The surface this nanobody covers, on a KTSC domain-containing protein from Methylophaga, mixes oily and charged side chains. Aromatic rings project from strands and helices, alongside a strand arginine and several polar loops.

Target: MVKPIPPGSVTMSDWNIVVIEYEGHVVERFIGYCYEIKHFRFSSDVVEYDPVSNTGKTRSGSSYVFLDRPGKLHPVAKRFLDDFKKHPGIRLRLKYES

Starting nanobody: QVQLQESGGGLVQAGGSLRLSCTTSGFTSSIYADSWFRQAPGEEREFVGAIRWSFNSTDYADSVKGRFTISRDNAKNTFYLQMNSLKTEDTAVYYCAKGLFFLSSRNASYVDYWGQGTQVTVSS

A model of the two together, with the target as the first chain:
């Protein structure tokens, strides 16, 4: 059996939480620079963010450690989010930029 | 944690048919598209097809168009891949997947949740 890439530990900086609303459903996602893949990463649905330990968990089972406070956003991630606005049924905002 | 579980894989002769199932628990939102990917030995995981719930629209890789069909049973939280006119080139491990419907379904890097995979072997 070929194993998929398992859930694991993610180290992230230049990050935020994206709040996405569609048809009355709301999901949250971590977005920022992921050191393990040396690229921006957009998580599965956020289950927990603990601002004291600056860590998070997602529905896929990944654990996140953040190296900085949320608010800044990687430029590639910002362009990625701008593409969401092409879908008029999607509403999105950054949790920590407002 | 969320898991997707494939079933229905097996050995089948070329020209035959097989139906794969993907059972999902805890997923009730139309924000996700449902998709299938496959991976042959020594190759990258490749897109097979997807369905977007809100638009009832499907997309298929050129190599499977006209032979494979994706469908869903909402009551069972299950979606399917019906594979007809199977060829030896269809031999692979098949994975079901879920990702946000407004991201490209063809790009495996946008998949949020993967199944564990089920082997399909097409003999000549």
């Amino acid at each position: 059996m070929v194993k998929p890439i398992p859930p694991g530990s993610v180290t992230m900086s230049d990050w935020n939480i994206v709040v996405i609303e569609y048809e009355g459903h709301v999901v949250e996602r971590f977005i920022g620079y992921c050191y393990e893949i040396k690229h921006f990463r957009f998580s599965s649905d956020v289950v927990e963010y603990d601002p004291v330990s600056n860590t998070g968990k997602t529905r896929s089972g990944s654990s996140y450690v953040f190296l900085d406070r949320p608010g800044k956003l990687h430029p590639v991630a910002k362009r990625f989010l701008d593409d969401f606005k092409k879908h008029p049924g999607i509403r999105l905002r950054l949790k920590y930029e407002s | 944690q969320v898991q997707l579980q494939e079933s229905g894989g097996g050995l089948v002769q070329a020209g035959g048919s097989l139906r794969l199932s993907c059972t999902t628990s805890g997923f009730t939102s139309s924000i996700y598209a449902d998709s299938w990917f496959r991976q042959a030995p020594g190759e990258e995981r490749e897109f097979v097809g997807a369905i977007r719930w809100s638009f009832n629209s499907t997309d298929y890789a050129d190599s499977v168009k006209g032979r494979f069909t994706i469908s869903r049973d909402n009551a069972k939280n299950t979606f399917y891949l019906q594979m007809n006119s199977l060829k030896t080139e269809d031999t692979a491990v098949y994975y079901c997947a879920k990702g946000l419907f407004f991201l490209s379904s063809r790009n495996a890097s946008y998949v949020d949740y993967w199944g564990q995979g089920t082997q399909v072997t097409v003999s000549s």

Numbering runs sequentially along each chain, without an antibody scheme. Each trial makes replacements in the template, the best binder so far. Structures and binding changes alike are computed, and none has been confirmed by experiment.

## Trial 1

Problem: What do F27E and Y32E do in CDR1, the first binding loop?

Solution: Predicted affinity is lower. Binder Y32 originally hydrogen-bonds to target R29 and D45, while F27 only grazes target R59. The variant cannot be placed reliably, but an acid near target D45 may be repelled.

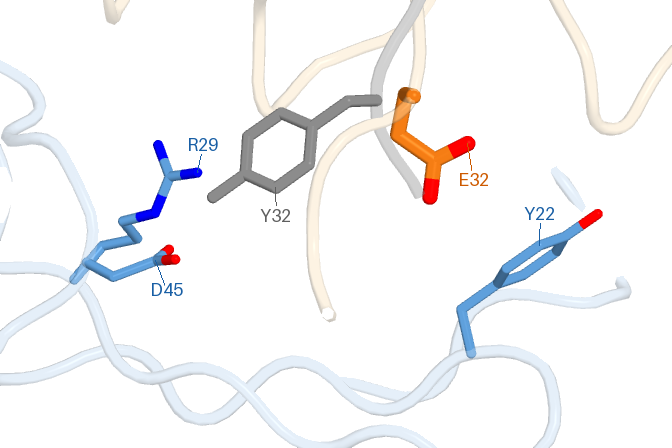
Y32E near target Y22, R29 and D45, with the old side chain gray, the new one orange and target residues blue. These views use one predicted model apiece and draw its polar contacts as dashes; the text goes by what most predictions agree on, which may be fewer bonds.

## Trial 2

Problem: How does S30P in CDR1 fare with Y110R and D112K in CDR3?

Solution: The modelled interaction gets weaker. In the template, S30 hydrogen-bonds to target E23, Y110 rests against target F80, and D112 forms a salt bridge with target R29. The new arrangement is uncertain, though putting lysine opposite arginine is plausibly costly.

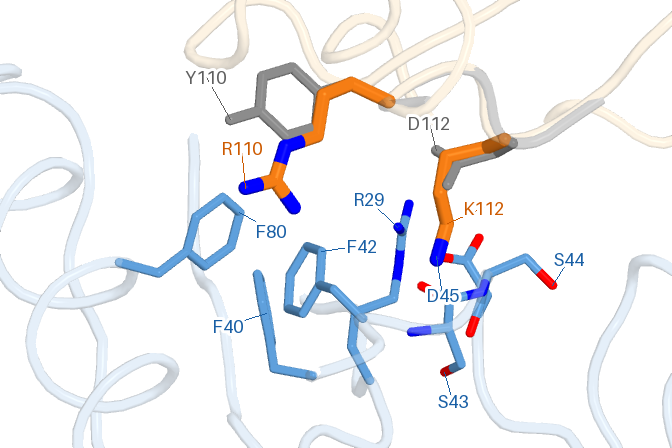
D112K and Y110R with target R29, S44 and F80.

## Trial 3

Problem: What follows when two tyrosines shrink, through Y32D and Y113N?

Solution: This is a far poorer predicted binder. Template Y113 lies against target S44, R59 and S60, a surface asparagine probably covers less well, and position 32 again turns acidic. No dependable pose emerges to support either explanation.

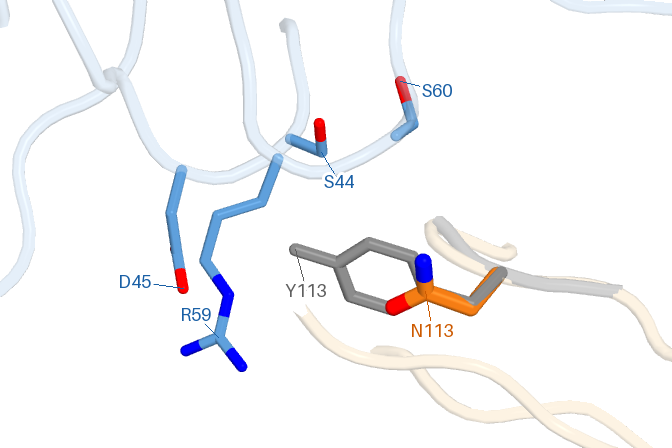
Y113N with target S44, R59 and S60.

## Trial 4

Problem: What about I31T, S54G and D112K, one in each binding loop?

Solution: Predicted affinity drops, and the binder sits differently. Binder positions 31 and 54 both leave target Y22, with T31 now meeting target F80, D83, F84 and H87. Binder K112 hydrogen-bonds to target Y22, and the salt bridge to target R29 is gone.

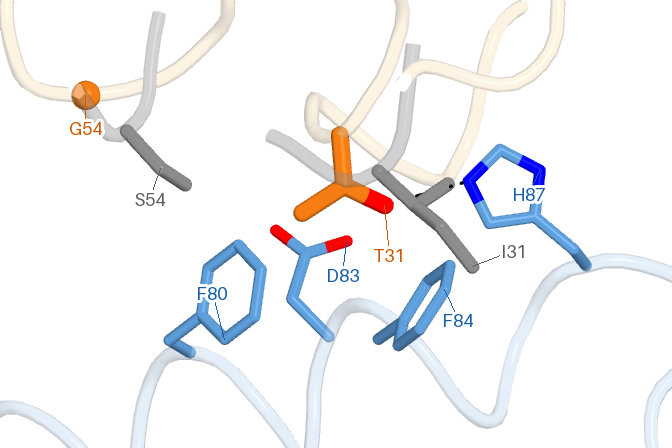
I31T and S54G with target F80, D83, F84 and H87.

## Trial 5

Problem: How do F27Q in CDR1 and S54L in CDR2 compare with the template?

Solution: The modelled interaction gets much weaker. Leucine lacks the hydroxyl that suits binder S54 to hydrogen bonding with target Y22, and removing the binder's F27 ring might unsettle CDR1. Without a trustworthy pose, both remain guesses.

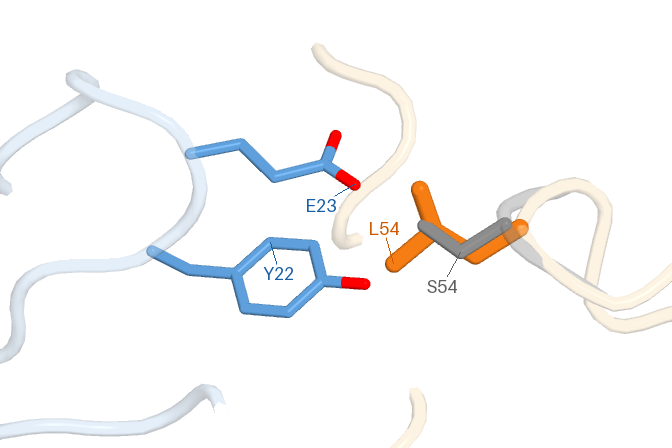
S54L beside target Y22 and E23.

## Trial 6

Problem: What comes of two larger side chains, S29Y and F102W?

Solution: They give a poorer predicted binder. Template S29 only brushes target H25, whereas F102 nestles among target I20, F84, H87 and I90. Tryptophan may be too bulky there, although the variant's placement is unresolved.

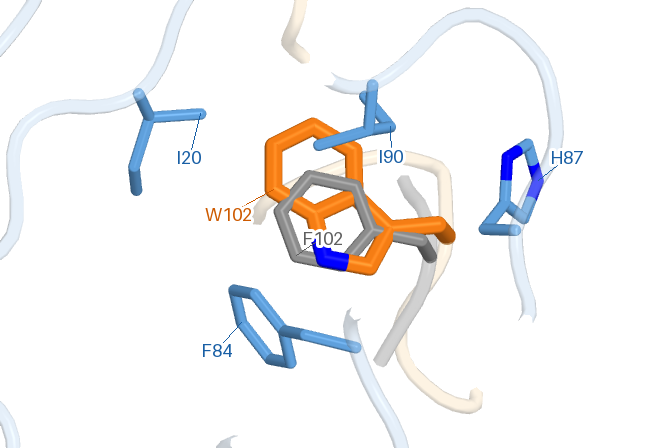
F102W among target I20, F84, H87 and I90.

## Trial 7

Problem: What happens with the CDR3 neighbours L100I and F101S?

Solution: Predicted affinity is far lower. Template L100 leans on target R29 and F42, and F101 on target Y22 and I90. No clear pose results; altered branching and a missing ring could both disrupt this packing.

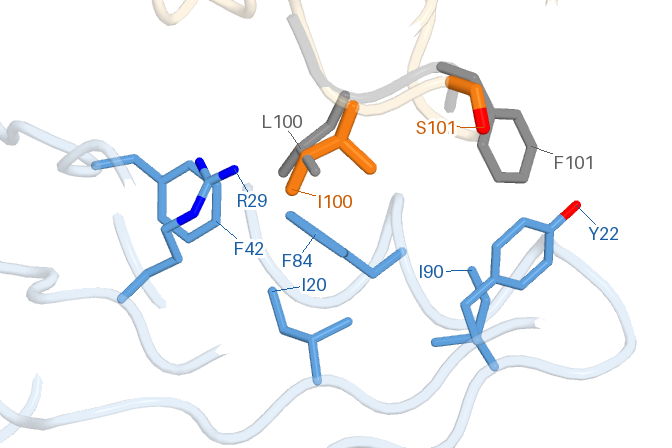
L100I and F101S with target Y22, R29, F42 and I90.

## Trial 8

Problem: What is the effect of F27K in CDR1 with S104P in CDR3?

Solution: The modelled interaction gets stronger, and this becomes the template. Neither new residue touches the target steadily. Elsewhere, binder Q1 gains packing with target R59 and F101 with target H87, while binder Y32 and the F102 backbone lose their hydrogen bonds. These contacts do not clearly explain the gain; proline may stiffen CDR3.

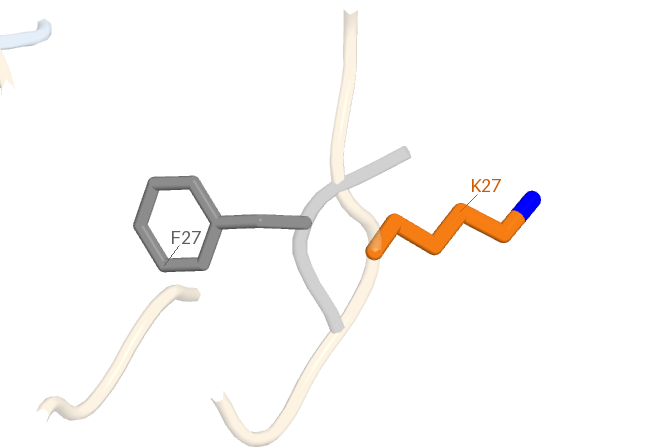
F27K, with no target residue near enough to draw.

## Trial 9

Problem: How does trimming CDR3 with L103V and Y110S play out?

Solution: Predicted affinity is higher, so both replacements stay. Binder V103 keeps leucine's contacts with target F42 and F84. Position 110 trades target F80 for backbone hydrogen bonds with target R29 and F42. The pose shifts, bringing binder S109 against target R41 and framework R45 against target P4 and I5. Smaller side chains may let the backbone approach more closely.

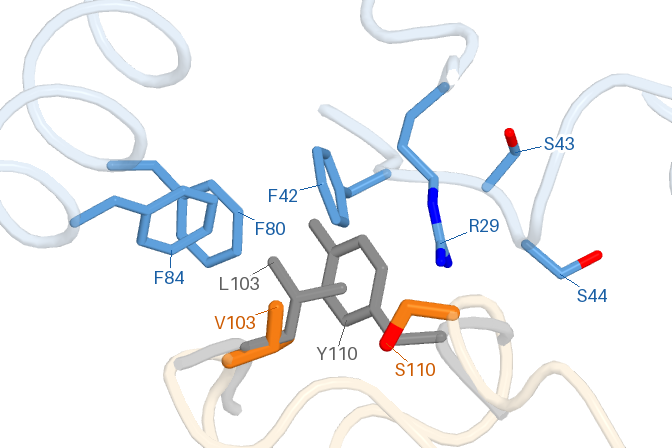
Y110S and L103V with target R29, F42, F80 and F84.

## Trial 10

Problem: What if two CDR3 rings become flexible chains, through F101L and Y113M?

Solution: The result is a much poorer predicted binder. Binder L101 keeps target Y22 but loses H87, and M113 gives up tyrosine's contact with target R59. Framework R45 also loses its hydrogen bond to target P4. Broad, flat rings seem to suit at least one of these positions.

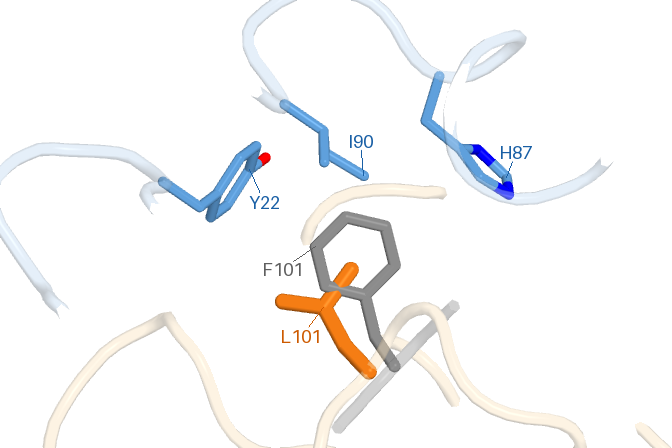
F101L with target Y22, H87 and I90.

## Trial 11

Problem: Where do S29T, S110R and Y113R lead?

Solution: Predicted affinity falls sharply. Template S29 hydrogen-bonds to target H25, S110 hugs target F42, and Y113 meets target R59. The variant finds no convincing pose, perhaps because its new arginines would face target R29 and R59.

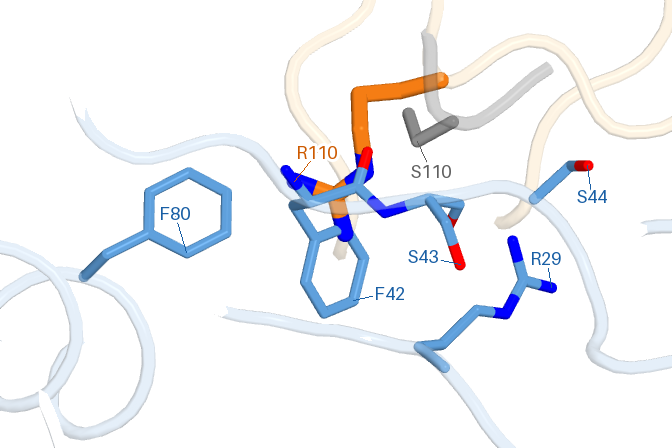
S110R with target R29, F42 and S44.

## Trial 12

Problem: What does A33K in CDR1 do alongside S54R and F55G in CDR2?

Solution: Together they make a better predicted binder, the new template. Binder position 54, which had lost steady contact, now forms a salt bridge with target E23. Neither K33 nor G55 engages the target consistently, so the charge pair is a plausible contributor, though it is not tested alone.

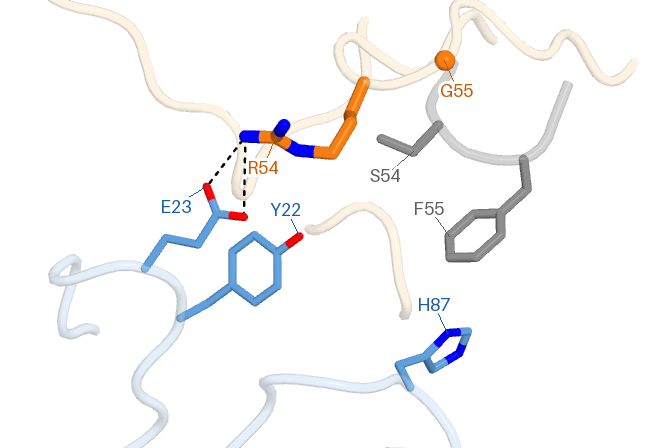
S54R and F55G with target Y22, E23 and H87.

## Trial 13

Problem: How do I31V, R52N and L100T, spread across the three loops, perform?

Solution: The modelled interaction weakens. Binder position 31 moves from target Y22 to H25, and 52 loses a faint touch on target Y22. Binder T100 hydrogen-bonds to target R29 but forfeits leucine's packing with target F42. Binder S29 and S30 also lose their hydrogen bonds, suggesting a looser CDR1 fit.

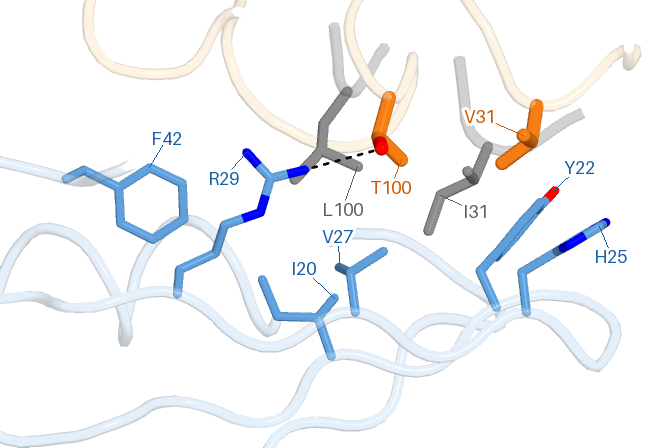
L100T and I31V with target Y22, H25, R29 and F42.

## Trial 14

Problem: What do F102M and D112H bring to CDR3?

Solution: Predicted affinity is much lower. The new contacts are uncertain, but methionine lacks the ring that fits between target I20, F84, H87 and I90, and histidine cannot offer target R29 a negative charge.

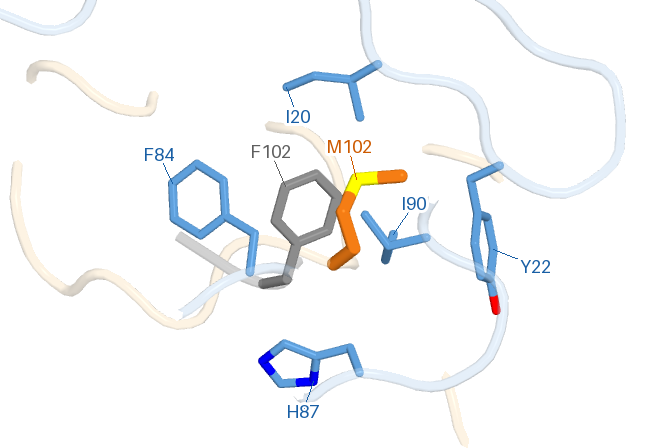
F102M among target I20, F84, H87 and I90.

## Trial 15

Problem: What if R54S and V103L restore two starting residues?

Solution: The modelled interaction becomes far weaker. Binder S54 loses the salt bridge to target E23, while L103 still touches target F42 and F84. The missing charge pair is the visible difference, although leucine's bulk may also matter.

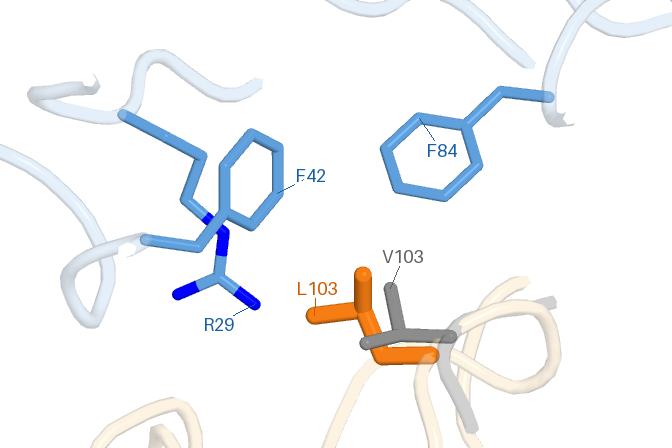
V103L with target R29, F42 and F84.

## Trial 16

Problem: How does the template respond to R54K, F102Q and S109Q?

Solution: It becomes a far poorer predicted binder, with no reliable pose. Lysine retains the charge that pairs with target E23, but binder Q102 is polar where the target is largely oily. Binder Q109 may crowd serine's close fit against target R41, F42 and S44.

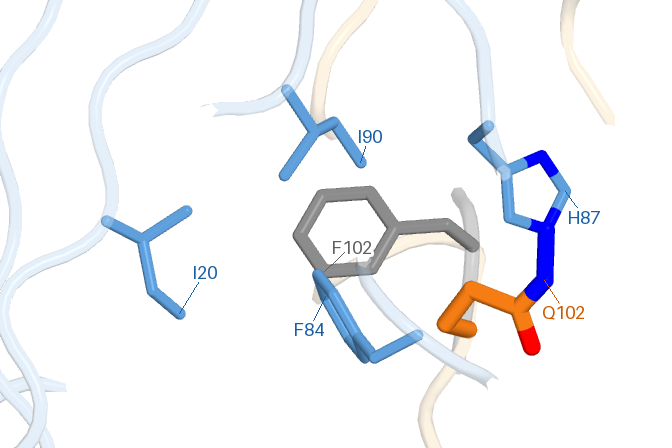
F102Q among target I20, F84, H87 and I90.

## The final design

The best design comes from trial 12 and carries F27K, A33K, S54R, F55G, L103V, S104P and Y110S. Its predicted affinity is far higher than the starting nanobody's, and its interface is modelled with confidence.

Final nanobody: QVQLQESGGGLVQAGGSLRLSCTTSGKTSSIYKDSWFRQAPGEEREFVGAIRWRGNSTDYADSVKGRFTISRDNAKNTFYLQMNSLKTEDTAVYYCAKGLFFVPSRNASSVDYWGQGTQVTVSS

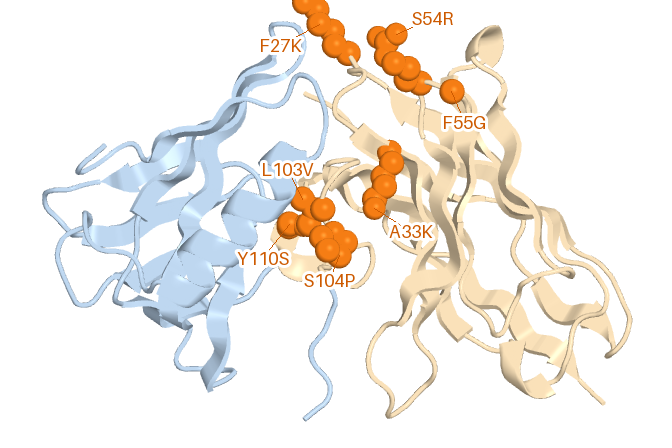
The final complex, with the target pale blue, the binder pale orange and side chains that differ from the start as orange spheres.

## What this target wants

The predictions favor a hydrophobic CDR3 core: L100 against target R29 and F42, F101 on target Y22, F102 among target I20, F84, H87 and I90, and V103 against target F42 and F84. Small serines at binder 109 and 110 accompany close backbone hydrogen bonding, while Y113 covers target R59.

Around that core, they favor complementary charges, with binder D112 facing target R29 and binder R54 facing target E23. CDR1 serines 29 and 30 add hydrogen bonds, and framework R45, Y95 and W114 gather around target I5.

Because every trial combines replacements, single-position lessons remain inferences. Still, the predictions argue against acids at binder 32, positive charges at 110 or 112, and exchanging the rings at 101, 102 or 113.